The surface covered by the antibody Fv was a patch of β-strands, flanked by a helix and glycine-rich loops, on an iron-sulfur cluster assembly accessory protein from Nitrospirota. All structures and changes in binding described here came from computation, not experiment.

Target sequence: MDATTTYPVVLTGNAIKEVKRIMSDNKIAGGGLRIGVTGGGCAGFTYTLNFDNEVRSDDQTYEVEGIKVIIDMKSALYLHGTTVDYTSGLTGGGFRFINPQAKGSCGCGSSFTA

Starting Fv: VH: EVQLQQSGPELVKPGASVKISCKASGYIFRFYPMHWVKQSHGKSLEWVGYTALLIVQAGYNQKFKSKATLTLDNSSRTAYMELRSLTSEDSAVYYCVRGNDFLESYKEYYWGQGTTLTVSS VL: DIKMTQSPSSMYASLGERVTITCKASQGISSYLSWFQQKPGKSPKTLIYRASKLEDGVPSRFSGSGSGQDYSLTISSLEYEDMGIYYCLQYDDIPWTFGAGTKLELK

The two are predicted to dock like this:
């Protein structure tokens, strides 16, 4: 686990490239990439990924190769150590979350799922 | 303009399977998850699950995990729900519902017109 | 699962009346609540999102309020076209969960 740079979530080179491509294709000039989780309980957690123009006072922000990343304080706890990757090869490809907490995490007796 | 066009009504026998489709237009399909909702004859609605392409993930309501399989086909911009081992309790109207988008936060959940499934012996 | 308790289950009201429908969540849902209307034989139509935000094209007589666990939909002056069933939906957490509905009938 490499957390010495205080980045709770790491973007791979492939993920960075795809985020930049989406920003260019959709003419997104500002804002940041919000990364989070929603859900919990018995249904498990779901990852979220969207662009956001707002940064709230309780958000953690940092920059990765020109991409501003925004993570709320609650999400940062659940996402610590997570890598976001992008794989192509299907129709359009997709982002994947690799979270070392996902195998053993339990919010109310249920498993953390991706 | 956003449109979700679902496949037509189905009348099937118990034990069979059915595949309901939801064809989307008017938005960038891969940026939005697709949710499915069951409405039993004037009863409360039940969330079946969702699938997403942009984040490679899916989620199911535990109640439907052994009943339903949800898929997306980006090339045809169509979402599918397959229901298997049908019983009369599966008779309902099923809706596809477009989730929140990658480009904007939680603004609007758009509903398809519904697909009526009747399971009768 | 977040339980949504909606009340009343049905009601009669006269044209021009103020109507209020409530939903209580079993835990805080951070205003991730939607209200939608369903008329017989029709698909649901979203009225309110984020607890209080009016969907485009929805008449201003509709409003939503609440926070935490307690939410309300208000119709300030009931019109004939408002007849139907109203539902709340929480989308803070999966599974999405719904209120049982409120059937609104005109006197």
């Amino acid at each position: 686990m490499d957390a010495t740079t205080t980045y709770p979530v790491v973007l791979t080179g492939n993920a960075i490239k795809e985020v930049k491509r989406i920003m260019s294709d959709n003419k997104i000039a500002g804002g940041g990439l919000r990364i989070g989780v929603t859900g919990g309980g018995c249904a498990g957690f779901t990852y979220t990924l969207n662009f956001d123009n707002e940064v709230r006072s309780d958000d953690q922000t940092y920059e990765v190769e020109g991409i501003k990343v925004i993570i709320d304080m609650k999400s940062a706890l659940y996402l610590h150590g997570t890598t976001v990757d992008y794989t192509s090869g299907l129709t359009g490809g997709g982002f994947r979350f690799i979270n070392p907490q996902a195998k053993g995490s339990c919010g109310c007796g249920s498993s953390f799922t991706a | 303009e956003v449109q979700l066009q679902q496949s037509g009504p189905e009348l099937v026998k118990p034990g069979a399977s059915v595949k309901i489709s939801c064809k989307a237009s008017g938005y960038i399909f891969r940026f939005y998850p697709m949710h499915w909702v069951k409405q039993s004859h004037g009863k409360s609605l039940e969330w079946v699950g969702y699938t997403a392409l942009l984040i490679v993930q899916a989620g199911y309501n535990q109640k439907f995990k052994s009943k339903a399989t949800l898929t997306l086909d980006n090339s045809s911009r169509t979402a599918y729900m397959e229901l298997r081992s049908l019983t009369s309790e599966d008779s309902a109207v099923y809706y596809c519902v477009r989730g929140n988008d990658f480009l904007e936060s939680y603004k609007e959940y758009y509903w398809g017109q519904g697909t009526t499934l009747t399971v009768s012996s | 699962d977040i339980k949504m308790t909606q009340s009343p289950s049905s009601m009669y009201a006269s044209l021009g009346e103020r109507v209020t429908i409530t939903c209580k969540a079993s835990q805080g849902i951070s205003s991730y609540l939607s209200w939608f209307q369903q008329k017989p034989g029709k698909s649901p139509k979203t009225l309110i999102y984020r607890a209080s935000k009016l969907e485009d094209g929805v008449p201003s007589r509709f409003s939503g309020s609440g926070s935490g666990q307690d939410y309300s939909l208000t119709i300030s002056s009931l019109e004939y076209e408002d007849m139907g069933i109203y539902y709340c939906l929480q989308y803070d957490d999966i599974p999405w969960t719904f209120g049982a509905g409120t059937k609104l009938e005109l006197k």

Heavy- and light-chain residues carry the prefixes H: and L: and are numbered sequentially along each chain; unprefixed residues belong to the target. Each candidate was compared with the parent sequence, the best design up to that point.

The first candidate, H:Leu53→Thr in CDR-H2, was predicted to diminish binding sharply. The leucine had only grazed Gly93 and Gly94, yet with threonine the antibody could not be placed reliably. Such faint contacts did not explain the loss.

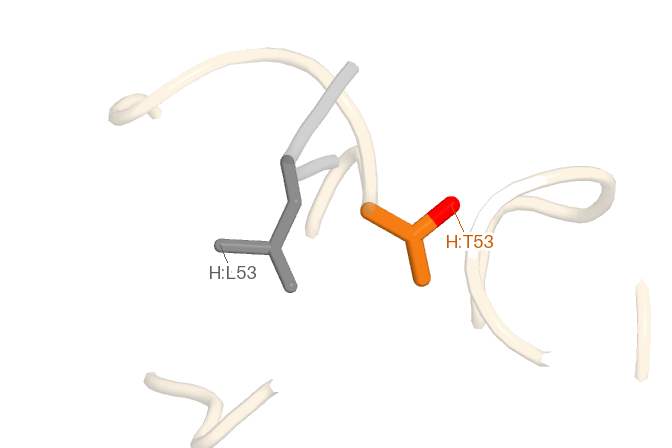
H:Leu53→Thr overlaid on the parent pose, with the old side chain gray and the new one orange; target residues, blue in close-ups, are too distant to appear. Each close-up shows one of several predicted models, with close polar atoms joined by dashes; the text counts only contacts that most of the models share.

H:Ile55→Tyr, in the same loop, was expected to hurt severely. Isoleucine had nestled against Thr48, Leu49 and Phe97, whereas tyrosine gave no dependable model of the complex. This largely nonpolar site may have been unable to accommodate a long ring with a polar tip.

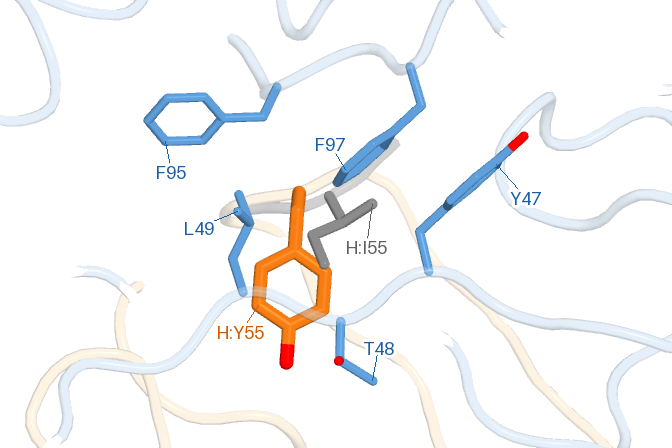
H:Ile55→Tyr beside Thr48, Leu49 and Phe97.

A large drop in binding was also predicted for H:Gln57→Tyr. The CDR-H2 glutamine had hydrogen-bonded to the backbone of Tyr47, and the variant's position on the target was uncertain. A rigid ring probably could not reproduce the reach of the flexible amide.

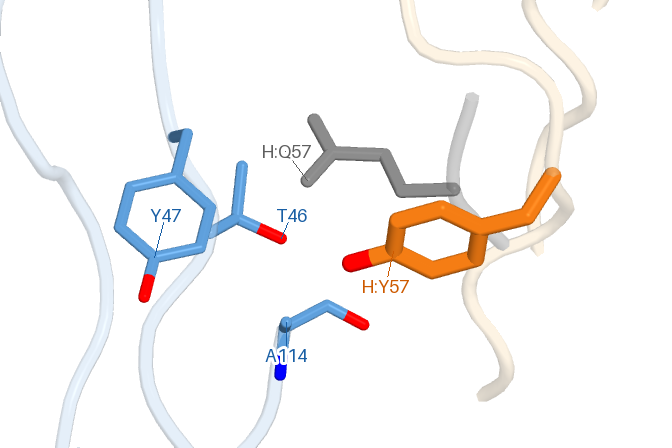
H:Gln57→Tyr overlaid on the parent pose near Thr46 and Tyr47.

In CDR-H1, H:Arg30→Pro was expected to hurt greatly. Arginine had formed a salt bridge with Glu18, although it also lay near the like-charged Arg21. Proline, which gave no trustworthy pose, could not supply that bridge and may also have constrained the loop.

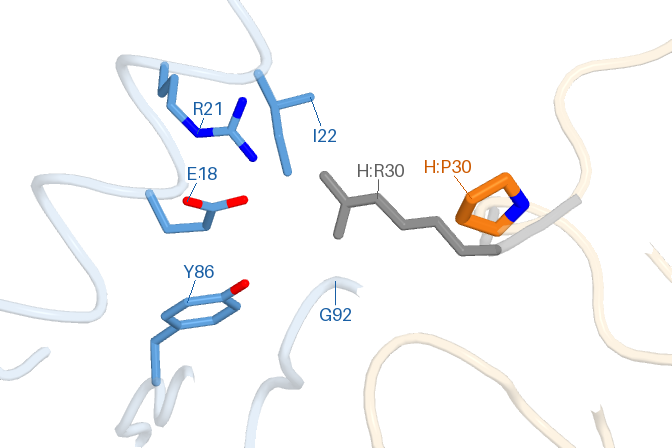
H:Arg30→Pro overlaid on the parent pose near Glu18 and Arg21.

H:Val56→His was predicted to leave binding about the same. The CDR-H2 valine had rested against Gly94 and Arg96 and shared a backbone hydrogen bond with Phe95; histidine instead lay against Gly94 and bonded to its backbone. Small gains and losses elsewhere appeared to cancel, and the edit was not kept.

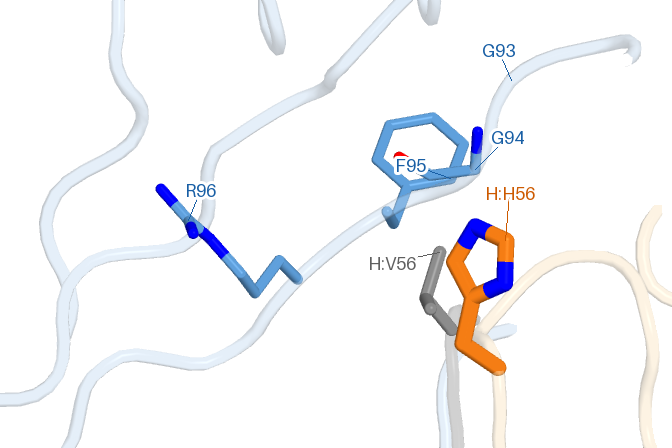
H:Val56→His beside Gly94, Phe95 and Arg96.

With H:Arg30→Ile, predicted binding fell steeply. Isoleucine could not pair with Glu18, and again no reliable complex emerged. Since two quite different uncharged replacements behaved alike, the loss of arginine seemed a likelier cause than proline's rigidity alone.

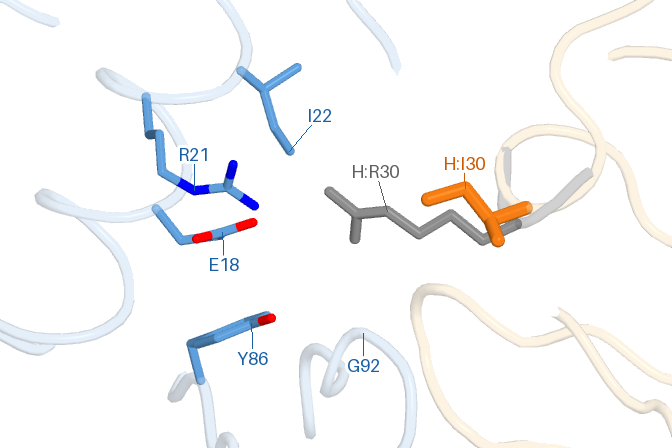
H:Arg30→Ile overlaid on the parent pose near Glu18 and Arg21.

H:Leu54→Arg, in CDR-H2, was predicted to diminish binding drastically. Leucine had met Phe95 through both side-chain packing and a backbone hydrogen bond, while the arginine variant could not be positioned with confidence. Burying a charge among hydrophobic residues was the probable cost.

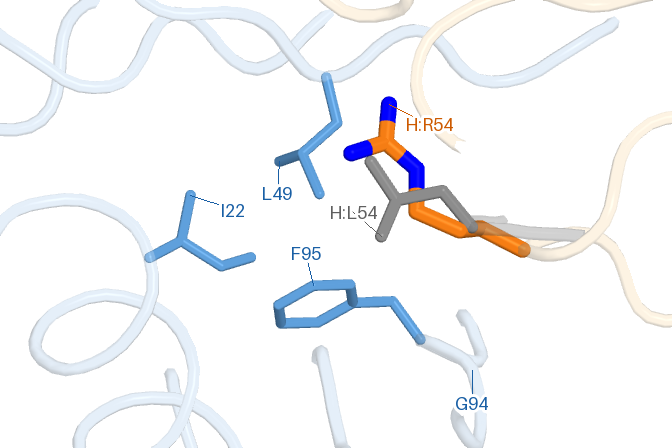
H:Leu54→Arg overlaid on the parent pose near Ile22, Leu49 and Phe95.

In CDR-L3, L:Asp93→Glu was expected to help. The longer acid stayed against Gly39 but gave up aspartate's hydrogen bond to that residue's backbone, while H:Ser105 gained one to Asn50. The local contacts did not explain the benefit, which may have been indirect. This candidate became the parent sequence.

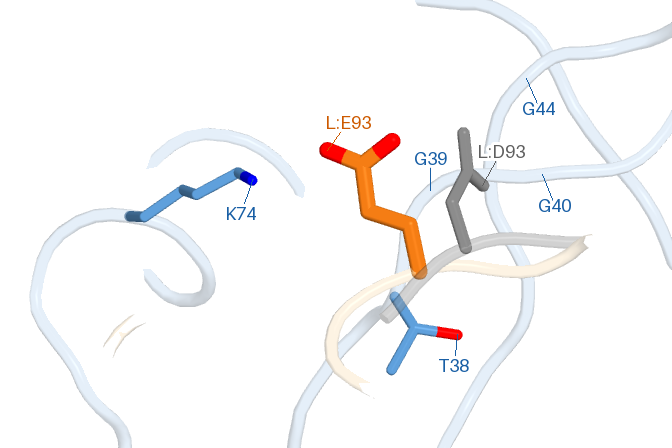
L:Asp93→Glu beside Thr38, Gly39 and Gly40.

H:Leu54→Phe was predicted to boost binding. Phenylalanine retained both interactions with Phe95 and also reached Ile22 and Leu49, although H:Phe31 lost contact with Ile22 and H:Phe102 with Leu33 and Leu49. The ring presumably filled this hydrophobic hollow better than leucine, without the charge of arginine. The edit was carried forward.

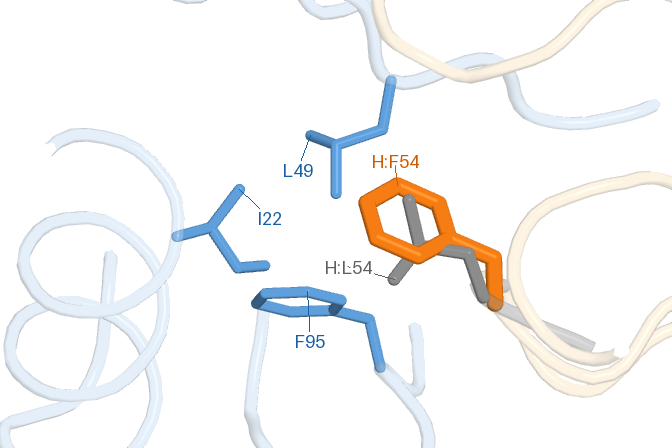
H:Leu54→Phe beside Ile22, Leu49 and Phe95.

H:Ile55→Gln was expected to hurt badly. Isoleucine by then touched Tyr47 as well as Thr48, Leu49 and Phe97, and glutamine left the pose unresolved. Together with the tyrosine result, this suggested a need for a compact, wholly nonpolar side chain.

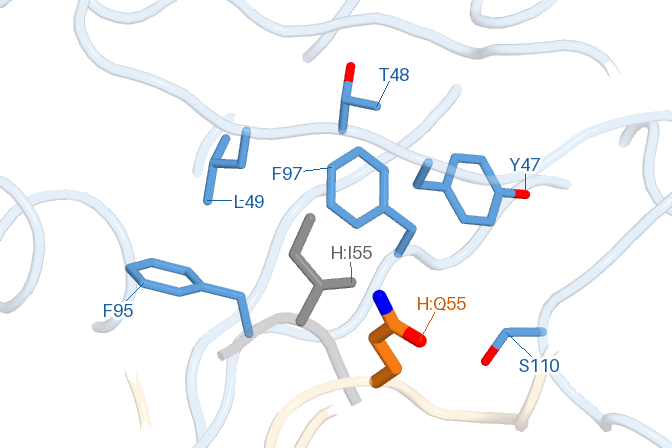
H:Ile55→Gln overlaid on the parent pose near Tyr47, Thr48, Leu49 and Phe97.

For H:Asn100→Leu in CDR-H3, no appreciable change in binding was predicted. Neither residue made lasting contact with the target, so the added hydrophobicity had no evident partner. The parent sequence was retained.

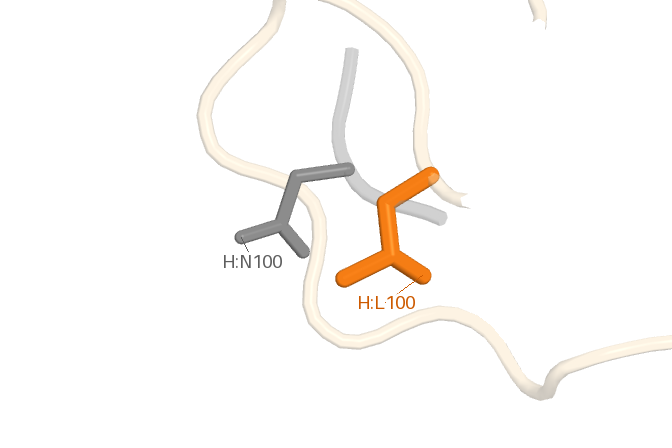
H:Asn100→Leu, with no target residue close enough to be drawn.

L:Lys53→Arg in CDR-L2 was likewise expected to make little difference. It preserved the charge at a position that engaged the target steadily in neither form, and it was not adopted.

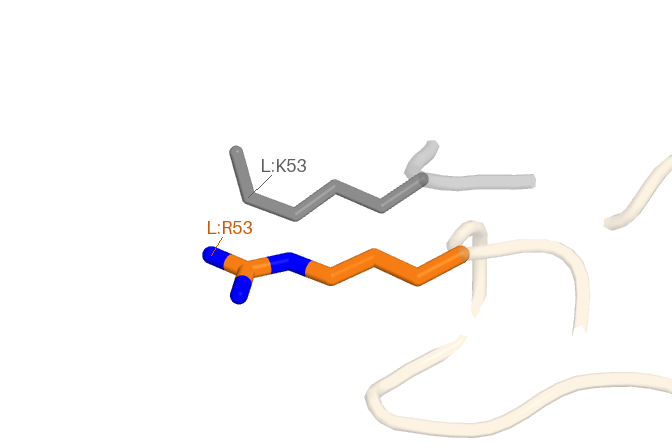
L:Lys53→Arg, with no target residue in range.

The pair H:Phe102→Thr/L:Ile94→Leu was predicted to diminish binding greatly. In CDR-H3, phenylalanine had pressed against Ile22 and Phe51, whereas threonine merely brushed Leu49, Asn50 and Phe51. In CDR-L3, leucine kept isoleucine's backbone hydrogen bond with Gly39 but lost the bond and packing with Gly40. The framework residue H:Asn74 also lost its hydrogen bond to the Thr91 backbone. Removing the aromatic ring was a plausible cause, but neither edit was tested alone.

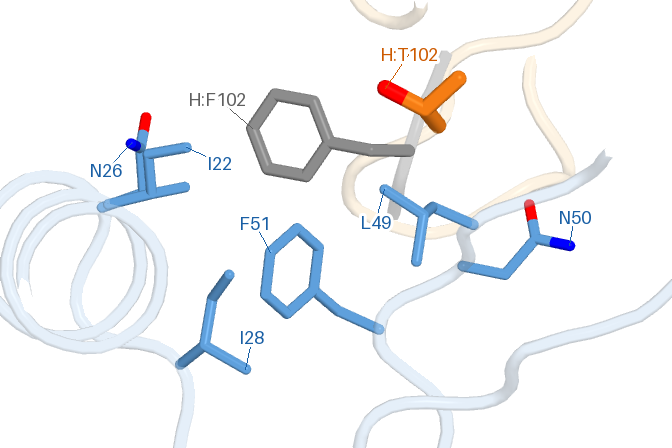
H:Phe102→Thr beside Ile22, Leu49, Asn50 and Phe51.

H:Val56→Trp was expected to hurt. Tryptophan added contacts with Thr87 and Gly93 to those with Gly94 and Arg96, but valine's hydrogen bonds with Phe95 and Ser110 disappeared and the antibody shifted. H:Phe31 and H:Phe102 gained contacts, while H:Ile55 left Thr48 and H:Asn74 lost its bond to Thr91. Because histidine had been tolerated without the Phe95 bond, the bulk of the indole seemed the likelier problem.

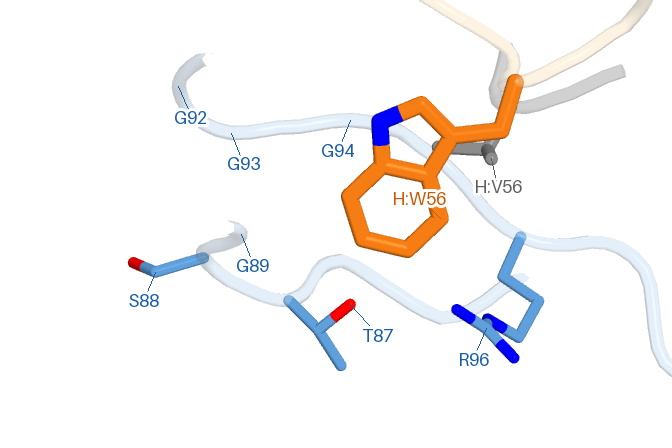
H:Val56→Trp beside Thr87, Gly93, Gly94 and Arg96.

Together, H:Asp101→Thr/L:Ile94→Val were predicted to boost binding. The CDR-H3 threonine, like the aspartate before it, only skimmed Asn50. Valine made slight contact with Gly39 and Thr46, giving up isoleucine's backbone bonds with Gly39 and Gly40. The contacts did not account for the gain, and neither edit could be credited alone. Both entered the parent sequence.

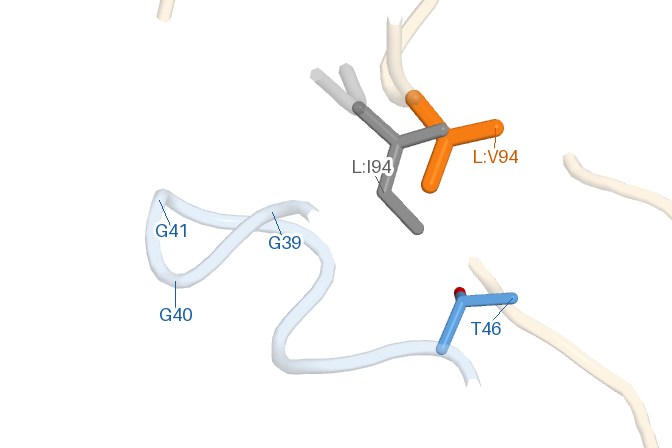
L:Ile94→Val beside Gly39, Gly40 and Thr46.

H:Lys107→Asn, in CDR-H3, was expected to hurt severely. Lysine had made only marginal contact with Asn50, and asparagine made no steady contact. However, H:Phe102 lost its packing with Ile22 and Phe51 and its backbone bond with Phe51, suggesting that the lysine had helped hold the loop in place.

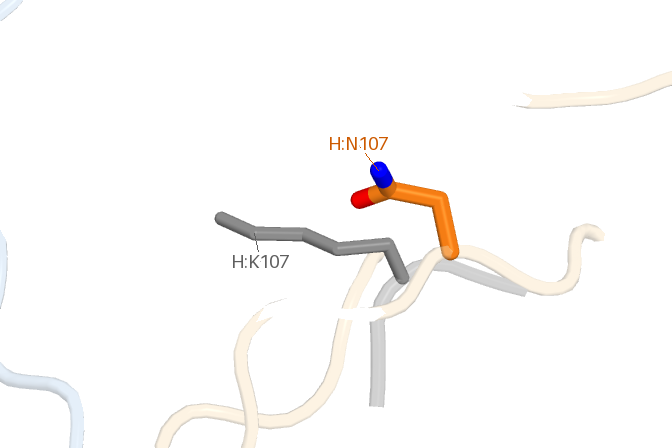
H:Lys107→Asn, with the parent overlaid on the new pose and no target residue close enough to be drawn.

The best design therefore carried H:Leu54→Phe/H:Asp101→Thr/L:Asp93→Glu/L:Ile94→Val. It was predicted to bind far better than the starting Fv, although confidence in its modelled interface was moderate.

Final Fv: VH: EVQLQQSGPELVKPGASVKISCKASGYIFRFYPMHWVKQSHGKSLEWVGYTALFIVQAGYNQKFKSKATLTLDNSSRTAYMELRSLTSEDSAVYYCVRGNTFLESYKEYYWGQGTTLTVSS VL: DIKMTQSPSSMYASLGERVTITCKASQGISSYLSWFQQKPGKSPKTLIYRASKLEDGVPSRFSGSGSGQDYSLTISSLEYEDMGIYYCLQYDEVPWTFGAGTKLELK

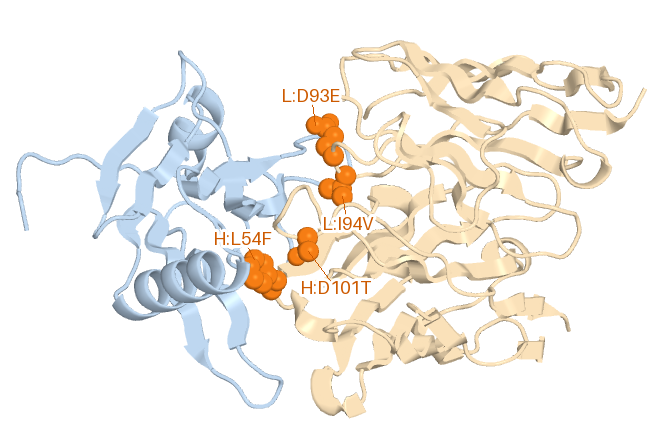
The final complex, with the target pale blue, the binder pale orange and the side chains that differ from the start as orange spheres.

Overall, the predictions favored hydrophobic coverage of Ile22, Leu49, Phe51, Phe95 and Phe97, supported by backbone hydrogen bonds with Phe95 and Phe51. CDR-H2 fared best with an aromatic ring at H:54, a compact aliphatic residue at H:55, a side chain of modest size at H:56 and glutamine at H:57 to bond with Tyr47. CDR-H3 contributed H:Phe102 against Ile22 and Phe51, and H:Leu103 against Asn26, Ile28 and Phe51. At the rim, H:Tyr50 and H:Asn74 bonded to Thr46 and Thr91, and glutamate was preferred to aspartate at L:93.

The predictions also favored keeping H:Arg30, although its salt bridge was absent from the final model, and keeping H:Leu53 and H:Lys107 despite their scant contacts. They argued against charge at H:54, polar groups at H:55, tryptophan-sized bulk at H:56, tyrosine at H:57 and, more tentatively, loss of the ring at H:102.